# Designing an antibody Fv against the molybdopterin synthase sulfur carrier subunit

The target is the bacterial molybdopterin synthase sulfur carrier subunit: MSIHVKLFAAFREIVGTGELDFPTEQARTVGELWGRLLARHPDLNAHVPSAAVNRMYAPLDQPLRAGDEVAFLPPVSGG

The starting Fv, numbered sequentially along each chain: VH: EVQLVESGAEVKKPGSSVKVSCMASGGSIRRYFISWVRQAPGQGLEWMGGIFPFIGTTNYAQKFQGRVTITADASTSTVYMELSSLRSEDTAVYYCARELDLSPSPSGSPALGVWGQGTTVTVSS VL: QSALTQPASLSGSPGQSITISCSGSSSDLGDDNYVSWYQQHPGKAPKLIIYDDSKRPSGVSDRLSGSKSGTTASLTISGLQAEDEADYYCSSFAIGNRYVFGGGTKLTVL

Folding the sequences together gives this model.
């Protein structure tokens, strides 16, 4: 059972793909999912994401269920 | 290699609280899920809960929900576990453990790759 | 009652192979779960010896091997040595971002 993860902009570049499936049992919330990605992709460490669950902006404590689509976007940067 | 250094042994009375610290040496714990696992004398390993330190998100085992609080200071690479309303059956060694680095692999299940040496907490009246 | 079931004790002689079993429900030890194994000598912290069912961390002897079939995982130690005498725990990462452990197996050598 999986969460469908969409990654945009710099996050896609760091991870090397714009889409991946993530095991549901490894993340209960948006924040936990980000933590799992961060553990696997250290260069994400410099960023705080905006997130959407099923195309609705979501806070980090948003619960996740199997089949959810989670999108992570970098903040608007002047960088 | 990262090492986890836990705080020293504690002797506590029933009804009090204990707070154990776990600090990374030789590396950061910021981007890893950090778990607390305890072991009562002569007994097996028991997962209590954990935290993603950079994010602050926690998860607690049902048995400890309401008595355990896990916090982190990502800037000092330190995680804390506080257990309240202590009872004699809370006498145990308390380990912190960091998950194995799975990067860059997207697959596989988490496993506890780095362990502290444990903190003995004795609860006696 | 542990989520994962292990024999409480096993014994073997030096040079032999021994296998420690670990079983659970399909939700605790099924296709979406991967097993890890920990070795614990008396007075020491647990040490990860197997992850992802069969992989060894750096520095772990190739005498230790893991496998999983159905809802049963196995840890095999070949060429048994005195230092293999320890407690062994299986574990899986369960639904809800939590760890479950077996009850442990005390392995006695000779």
């Amino acid at each position: 059972m999986s969460i469908h993860v969409k990654l945009f902009a710099a996050f896609r570049e760091i991870v090397g793909t714009g889409e991946l499936d993530f095991p549901t049992e490894q993340a209960r919330t948006v924040g936990e999912l980000w933590g799992r990605l961060l553990a696997r992709h250290p260069d994400l460490n410099a960023h705080v994401p905006s997130a959407a669950v099923n195309r609705m902006y979501a806070p980090l404590d948003q619960p996740l269920r199997a089949g959810d689509e989670v999108a992570f976007l970098p903040p608007v940067s002047g960088g | 290699e990262v090492q986890l250094v836990e705080s020293g042994a504690e002797v506590k009375k029933p009804g009090s609280s204990v707070k154990v610290s776990c600090m990374a040496s030789g590396g950061s714990i910021r981007r890893y899920f950090i778990s607390w696992v305890r072991q009562a004398p002569g007994q097996g390993l028991e997962w209590m809960g954990g935290i993603f330190p950079f994010i602050g998100t926690t998860n607690y085992a049902q048995k400890f929900q309401g008595r355990v609080t896990i916090t982190a200071d990502a800037s000092t690479s330190t995680v804390y576990m506080e257990l309240s309303s202590l009872r004699s059956e809370d006498t145990a060694v308390y380990y912190c453990a960091r998950e194995l680095d799975l990067s860059p692999s997207p697959s596989g299940s988490p496993a506890l790759g780095v362990w502290g040496q444990g903190t003995t907490v004795t609860v006696s009246s | 009652q542990s989520a994962l079931t292990q024999p409480a004790s096993l014994s073997g002689s030096p040079g032999q192979s021994i296998t420690i079993s670990c079983s659970g429900s399909s939700s605790d030890l099924g296709d979406d779960n991967y097993v890890s194994w920990y070795q614990q000598h008396p007075g020491k912290a647990p040490k990860l010896i197997i992850y992802d069912d069969s992989k060894r961390p750096s520095g772990v002897s190739d005498r230790l091997s893991g496998s999983k079939s159905g809802t049963t995982a196995s840890l095999t130690i070949s060429g048994l040595q005195a230092e293999d005498e320890a407690d062994y725990y299986c574990s899986s990462f369960a639904i809800g971002n939590r760890y479950v452990f077996g009850g442990g197996t005390k392995l006695t050598v000779l």

Every structure and binding effect described here is computed, and none is measured.

## CDR-H2, CDR-L3 and neighbouring loops

Is T to L at VH position 57 better, worse or a tie? Worse, by prediction. Neither the start nor this variant settles into a reliable pose, so contacts cannot explain the difference. The start remains the working design.

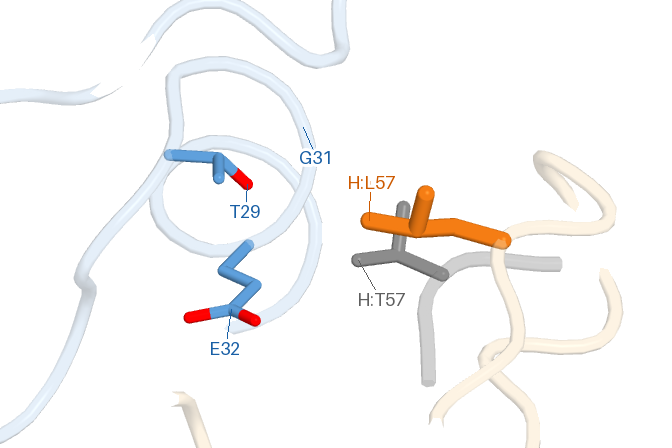
T to L at VH position 57 near target T29, G31 and E32, with the old side chain gray, the new one orange and target residues blue. Each close-up shows one of several predicted models, with close polar atoms joined by dashes; the discussion ignores those that don't recur across predictions.

Do T to S at VH position 57 and I to S at VL position 95 together make a better binder? Yes, the model favors the pair, and both are carried forward. A defined pose appears, with VH S57 hydrogen-bonding to target R28 and E32 while VL S95 grazes target E25. A small hydroxyl plausibly suits those charged neighbours, though this step cannot separate the two mutations.

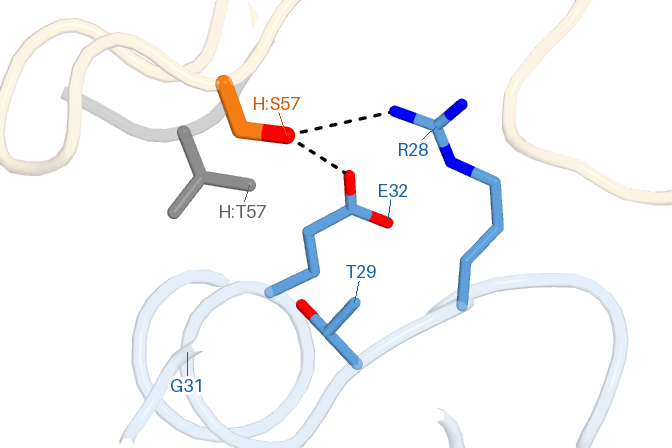
T to S at VH position 57, with target R28, T29, G31 and E32.

Would dropping the variant with F to L at VH position 33 and F to I at VL position 93 mean missing a better binder? Yes, it is predicted to bind better, and both mutations stay. VH L33 only brushes target R36, as the phenylalanine did. VL I93 gives up packing on target Q26 for light contact with E25 and R36.

Elsewhere, VH S103 meets target P42 and VL D32 bonds to the backbone of target M1, while hydrogen bonds to target E25 and Q26 are lost. The smaller side chains may let the loops resettle.

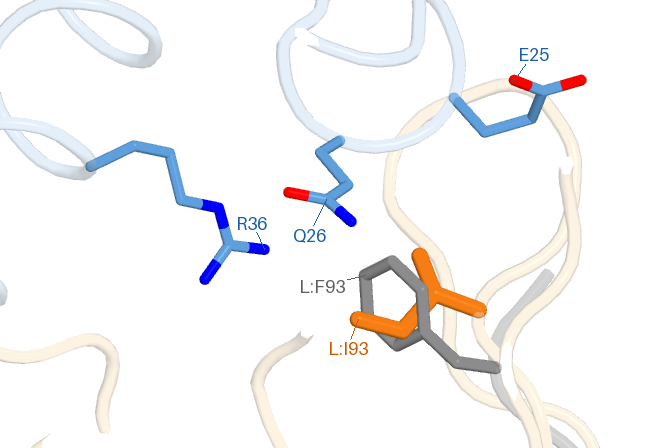
F to I at VL position 93, with target E25, Q26 and R36.

Is a colleague right to think that F to Y at VH position 52, with P to R at VH position 110, weakens binding? Yes, the prediction is far worse, and the pair is discarded. VH F52 had packed on target E32, G35 and R36, and VH P110 on target Q26. The variant has no dependable pose. An added hydroxyl could crowd the helix, or arginine could repel target R36, but neither mutation is tested alone.

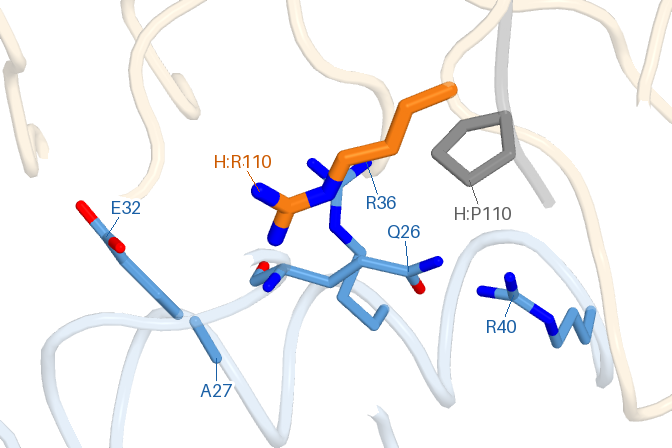
P to R at VH position 110, laid onto the earlier design's pose, with target Q26, E32, R36 and R40.

How would you rate N to Y at VL position 97: better, worse or level? Far worse in this prediction, so asparagine stays. VL N97 pairs backbones with target E25, packs on Q26 and hydrogen-bonds to E32 and R36. With tyrosine the model finds no convincing pose, leaving no new contacts to explain the result.

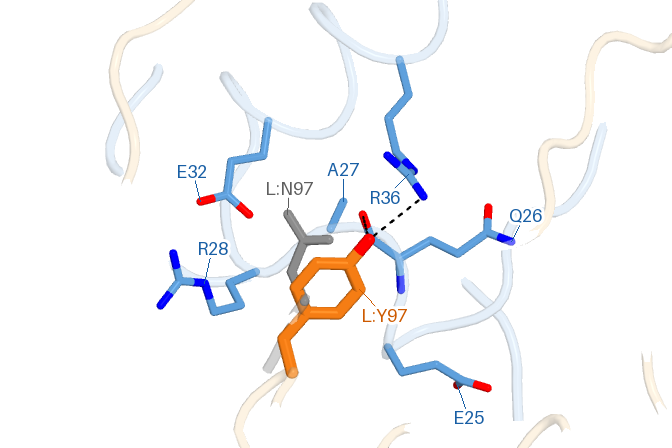
N to Y at VL position 97, with target E25, Q26, R28, E32 and R36.

## CDR-H3 and the interface rim

Does S to D at VH position 105 improve on the working design? Yes, predicted binding is far better, and the mutation is kept. Neither residue holds a steady target contact. However, VH L102 gains a backbone-to-backbone hydrogen bond with target A39, and VL D32 packs on target P23, while VH R31 loses a bond to the A39 backbone. Aspartate may act indirectly, by shaping CDR-H3 or complementing the target's nearby arginines from a distance.

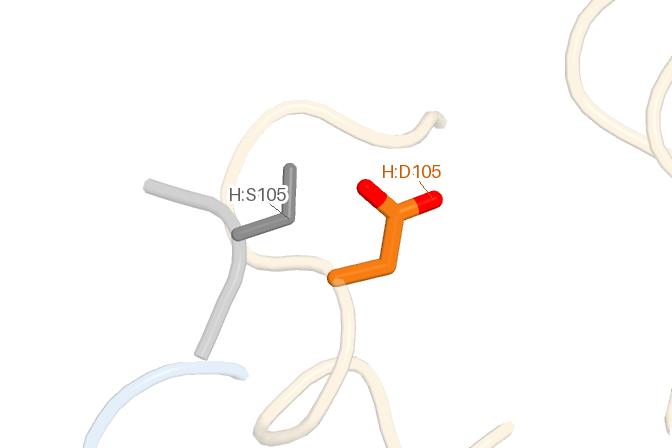
S to D at VH position 105, with no target residue close enough to be drawn.

Would we miss a better binder by leaving out G to R at VH position 108? No, computed binding declines sharply, and glycine stays. The backbone hydrogen bond to target R40 survives, but VH R30 loses its bond to target N45 and VL D32 leaves target P23. A bulky positive side chain beside R40 may shift the whole Fv.

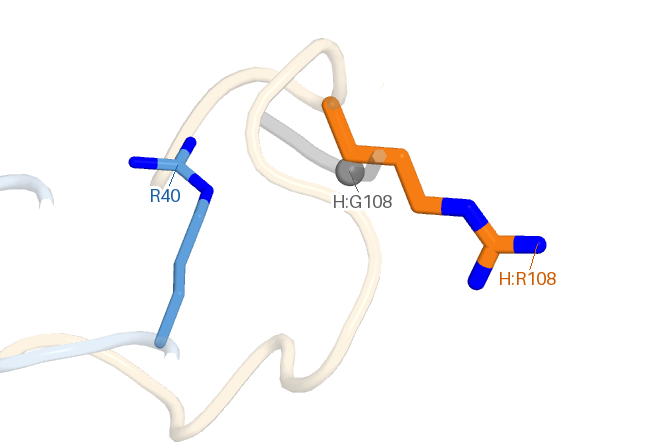
G to R at VH position 108, with target R40.

Is it true that S to I at VL position 95 makes a poorer binder? No, predicted binding is comparable, and the working design keeps serine. The restored isoleucine packs on target E25, which serine only skims, without evident benefit. This suggests that VH S57 drove the earlier joint gain, although the background has since changed.

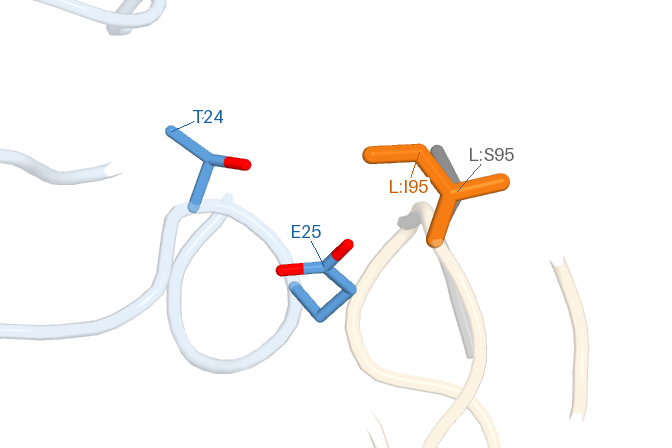
S to I at VL position 95, with target T24 and E25.

Where does P to M at VH position 110 fall: ahead, behind or even? Far behind, the model says, so proline stays. VH P110 now rests against target Q26 and R36, whereas the methionine variant has no reliable pose. Both replacements tried here are long and flexible, which suggests that proline's compact, rigid ring matters.

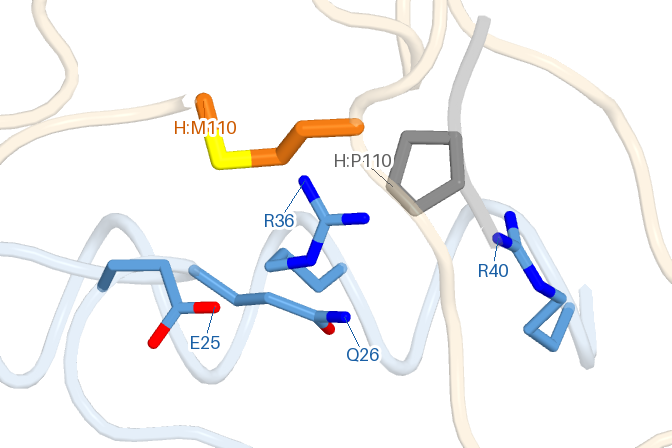
P to M at VH position 110, with target E25, Q26, R36 and R40.

## The loops around the target's helical face

Do I to T at VH position 55 and A to H at VL position 94 give a better binder? No, a far poorer one is expected, and neither is kept. VH residue 55 still packs on target G31, and VL residue 94 still just reaches target E25. VH R30 gains a bond to the backbone of target N45, while VL D32 loses its packing on target P23. These modest shifts do not explain so large a drop.

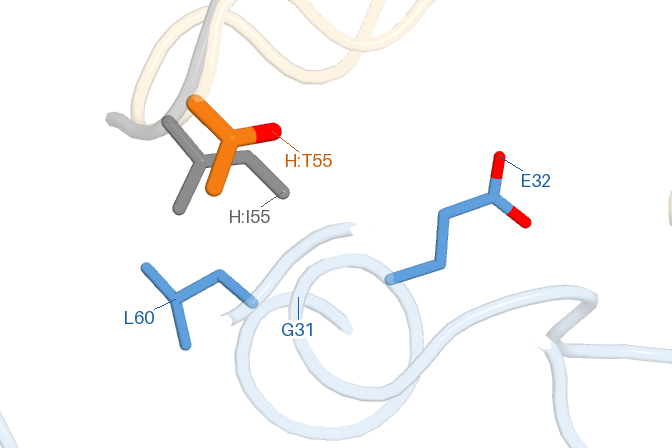
I to T at VH position 55, with target G31, E32 and L60.

If we skip L to F at VH position 102, do we pass over an improvement? No, predicted binding falls steeply, so leucine stays. Phenylalanine packs on target A39 and R40, but the backbone bond that leucine made with A39 disappears. VH R31 regains a bond to that backbone yet loses packing on target N45, and VL D32 slips off target P23. The ring may keep the loop from seating closely.

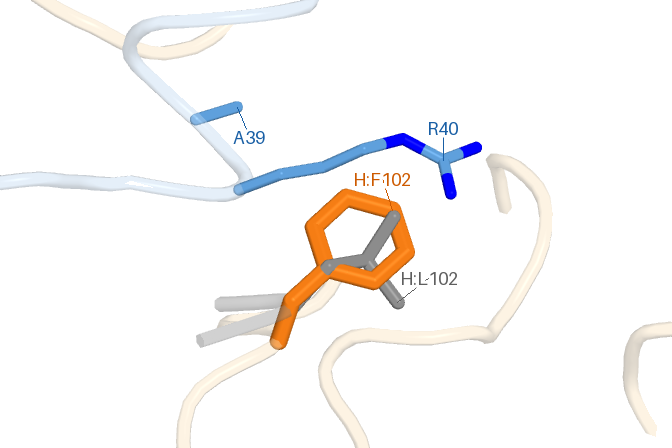
L to F at VH position 102, with target A39 and R40.

Would you agree that R to W at VH position 31, with S to M at VH position 103, binds more poorly? The model agrees, by a wide margin, and the pair is set aside. VH R31 had hydrogen-bonded to the backbones of target L38 and A39 and packed on L38, P42 and N45. VH S103 also lay against P42. No trustworthy pose remains, perhaps because the larger hydrophobic pair cannot fit this partly polar helix end.

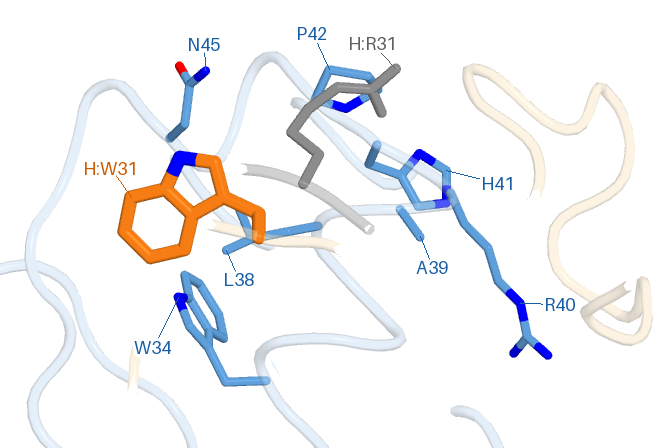
R to W at VH position 31, with target L38, A39, P42 and N45.

What about Y to T at VH position 32 with P to T at VH position 106: gain, loss or tie? A large predicted loss, so both are rejected. VH residue 32 stays in faint contact with target A39. VH T106 keeps the backbone bond to target R40 but lacks proline's packing on H41. Hydrogen bonds from VH R30, R31 and L102 to target N45, L38 and A39, respectively, also go. Either mutation might loosen these loops.

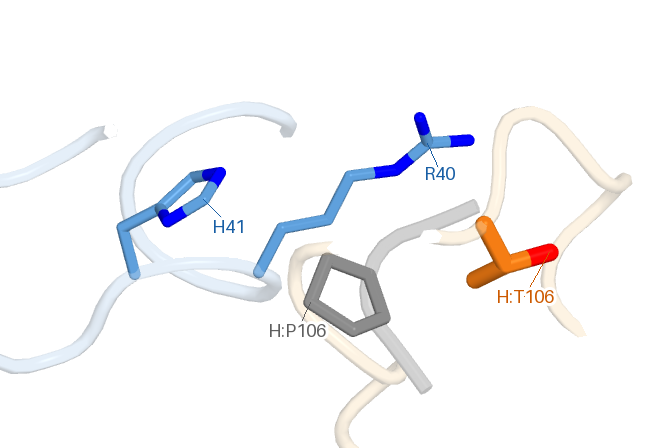
P to T at VH position 106, with target R40 and H41.

Does L to E at VH position 102, with G to K at VL position 96, beat the working design? No, it is modelled as far worse and is not adopted. VH L102 had held target A39 and R40, while VL G96 sat lightly against target E25 and R28. The variant has no clear pose. Each new charge has a possible opposite nearby, but that alone seems insufficient, and either mutation could be responsible.

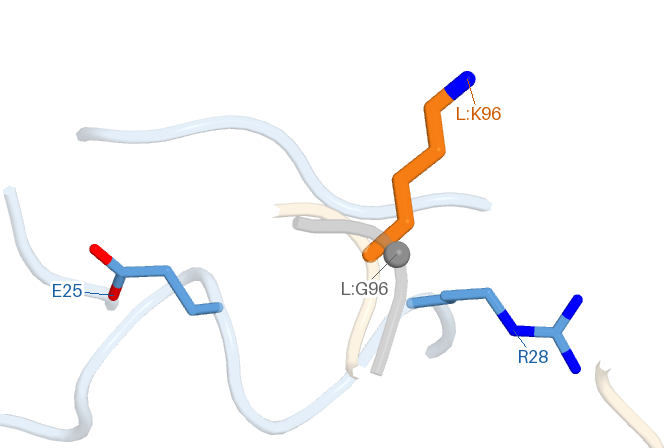
G to K at VL position 96, with target E25 and R28.

Would dropping N to Y at VL position 97, tried again on the present working design, mean missing a better binder? Yes, it is now predicted to bind better, and it is kept. Tyrosine retains the backbone pairing with target E25, the packing on Q26 and a hydrogen bond to E32. It gives up contact with A27 and the bond to R36, but bonds to R28 and packs on R28 and E32.

VH F54 and S57 also gain packing on target G35 and E32, respectively, and VH R30 bonds to the backbone of target N45. The only sequence difference from the earlier attempt is VH D105, which may steady a pose that accommodates the ring.

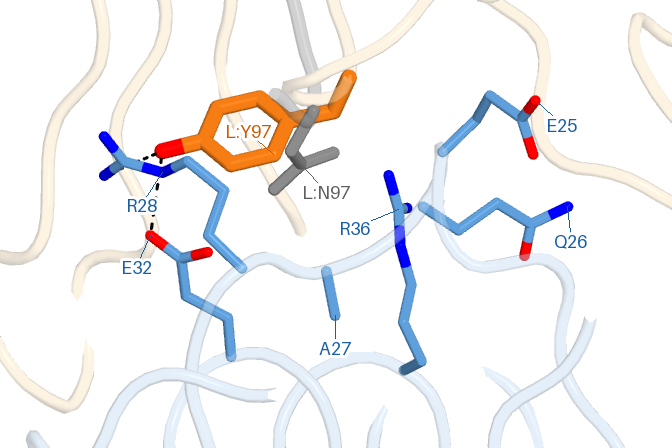
N to Y at VL position 97, with target E25, Q26, R28, E32 and R36.

## What this target favors

The best design carries VH L33, S57 and D105 with VL I93, S95 and Y97. It has a confident modelled interface and is predicted to bind far better than the start.

Its sequence is: VH: EVQLVESGAEVKKPGSSVKVSCMASGGSIRRYLISWVRQAPGQGLEWMGGIFPFIGSTNYAQKFQGRVTITADASTSTVYMELSSLRSEDTAVYYCARELDLSPDPSGSPALGVWGQGTTVTVSS VL: QSALTQPASLSGSPGQSITISCSGSSSDLGDDNYVSWYQQHPGKAPKLIIYDDSKRPSGVSDRLSGSKSGTTASLTISGLQAEDEADYYCSSIASGYRYVFGGGTKLTVL

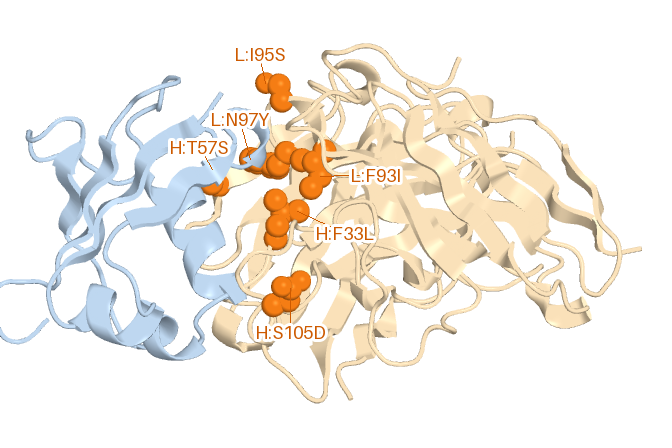
The final complex, with the target pale blue, the binder pale orange and side chains that differ from the start as orange spheres.

The predictions favor hydrophobic cover on the target helix from G31 to L38, supplied by VH F52, F54 and I55, with VH E99 forming a salt bridge to target R36. Target R28 and E32 suit hydroxyl-bearing partners: a small serine at VH 57 and, with VH D105 present, tyrosine at VL 97.

Around the helix end, target L38, A39 and N45 take hydrogen bonds from VH R30 and R31. Target A39 and R40 engage the CDR-H3 backbone, where the predictions favor keeping VH L102, G108, P110 and probably P106, along with aspartate at VH 105.

They disfavor larger side chains at VH 102, 108 and 110, and show no reward for extra packing at VL 95. A mutation's predicted value here can depend on a residue that makes no steady contact with the target.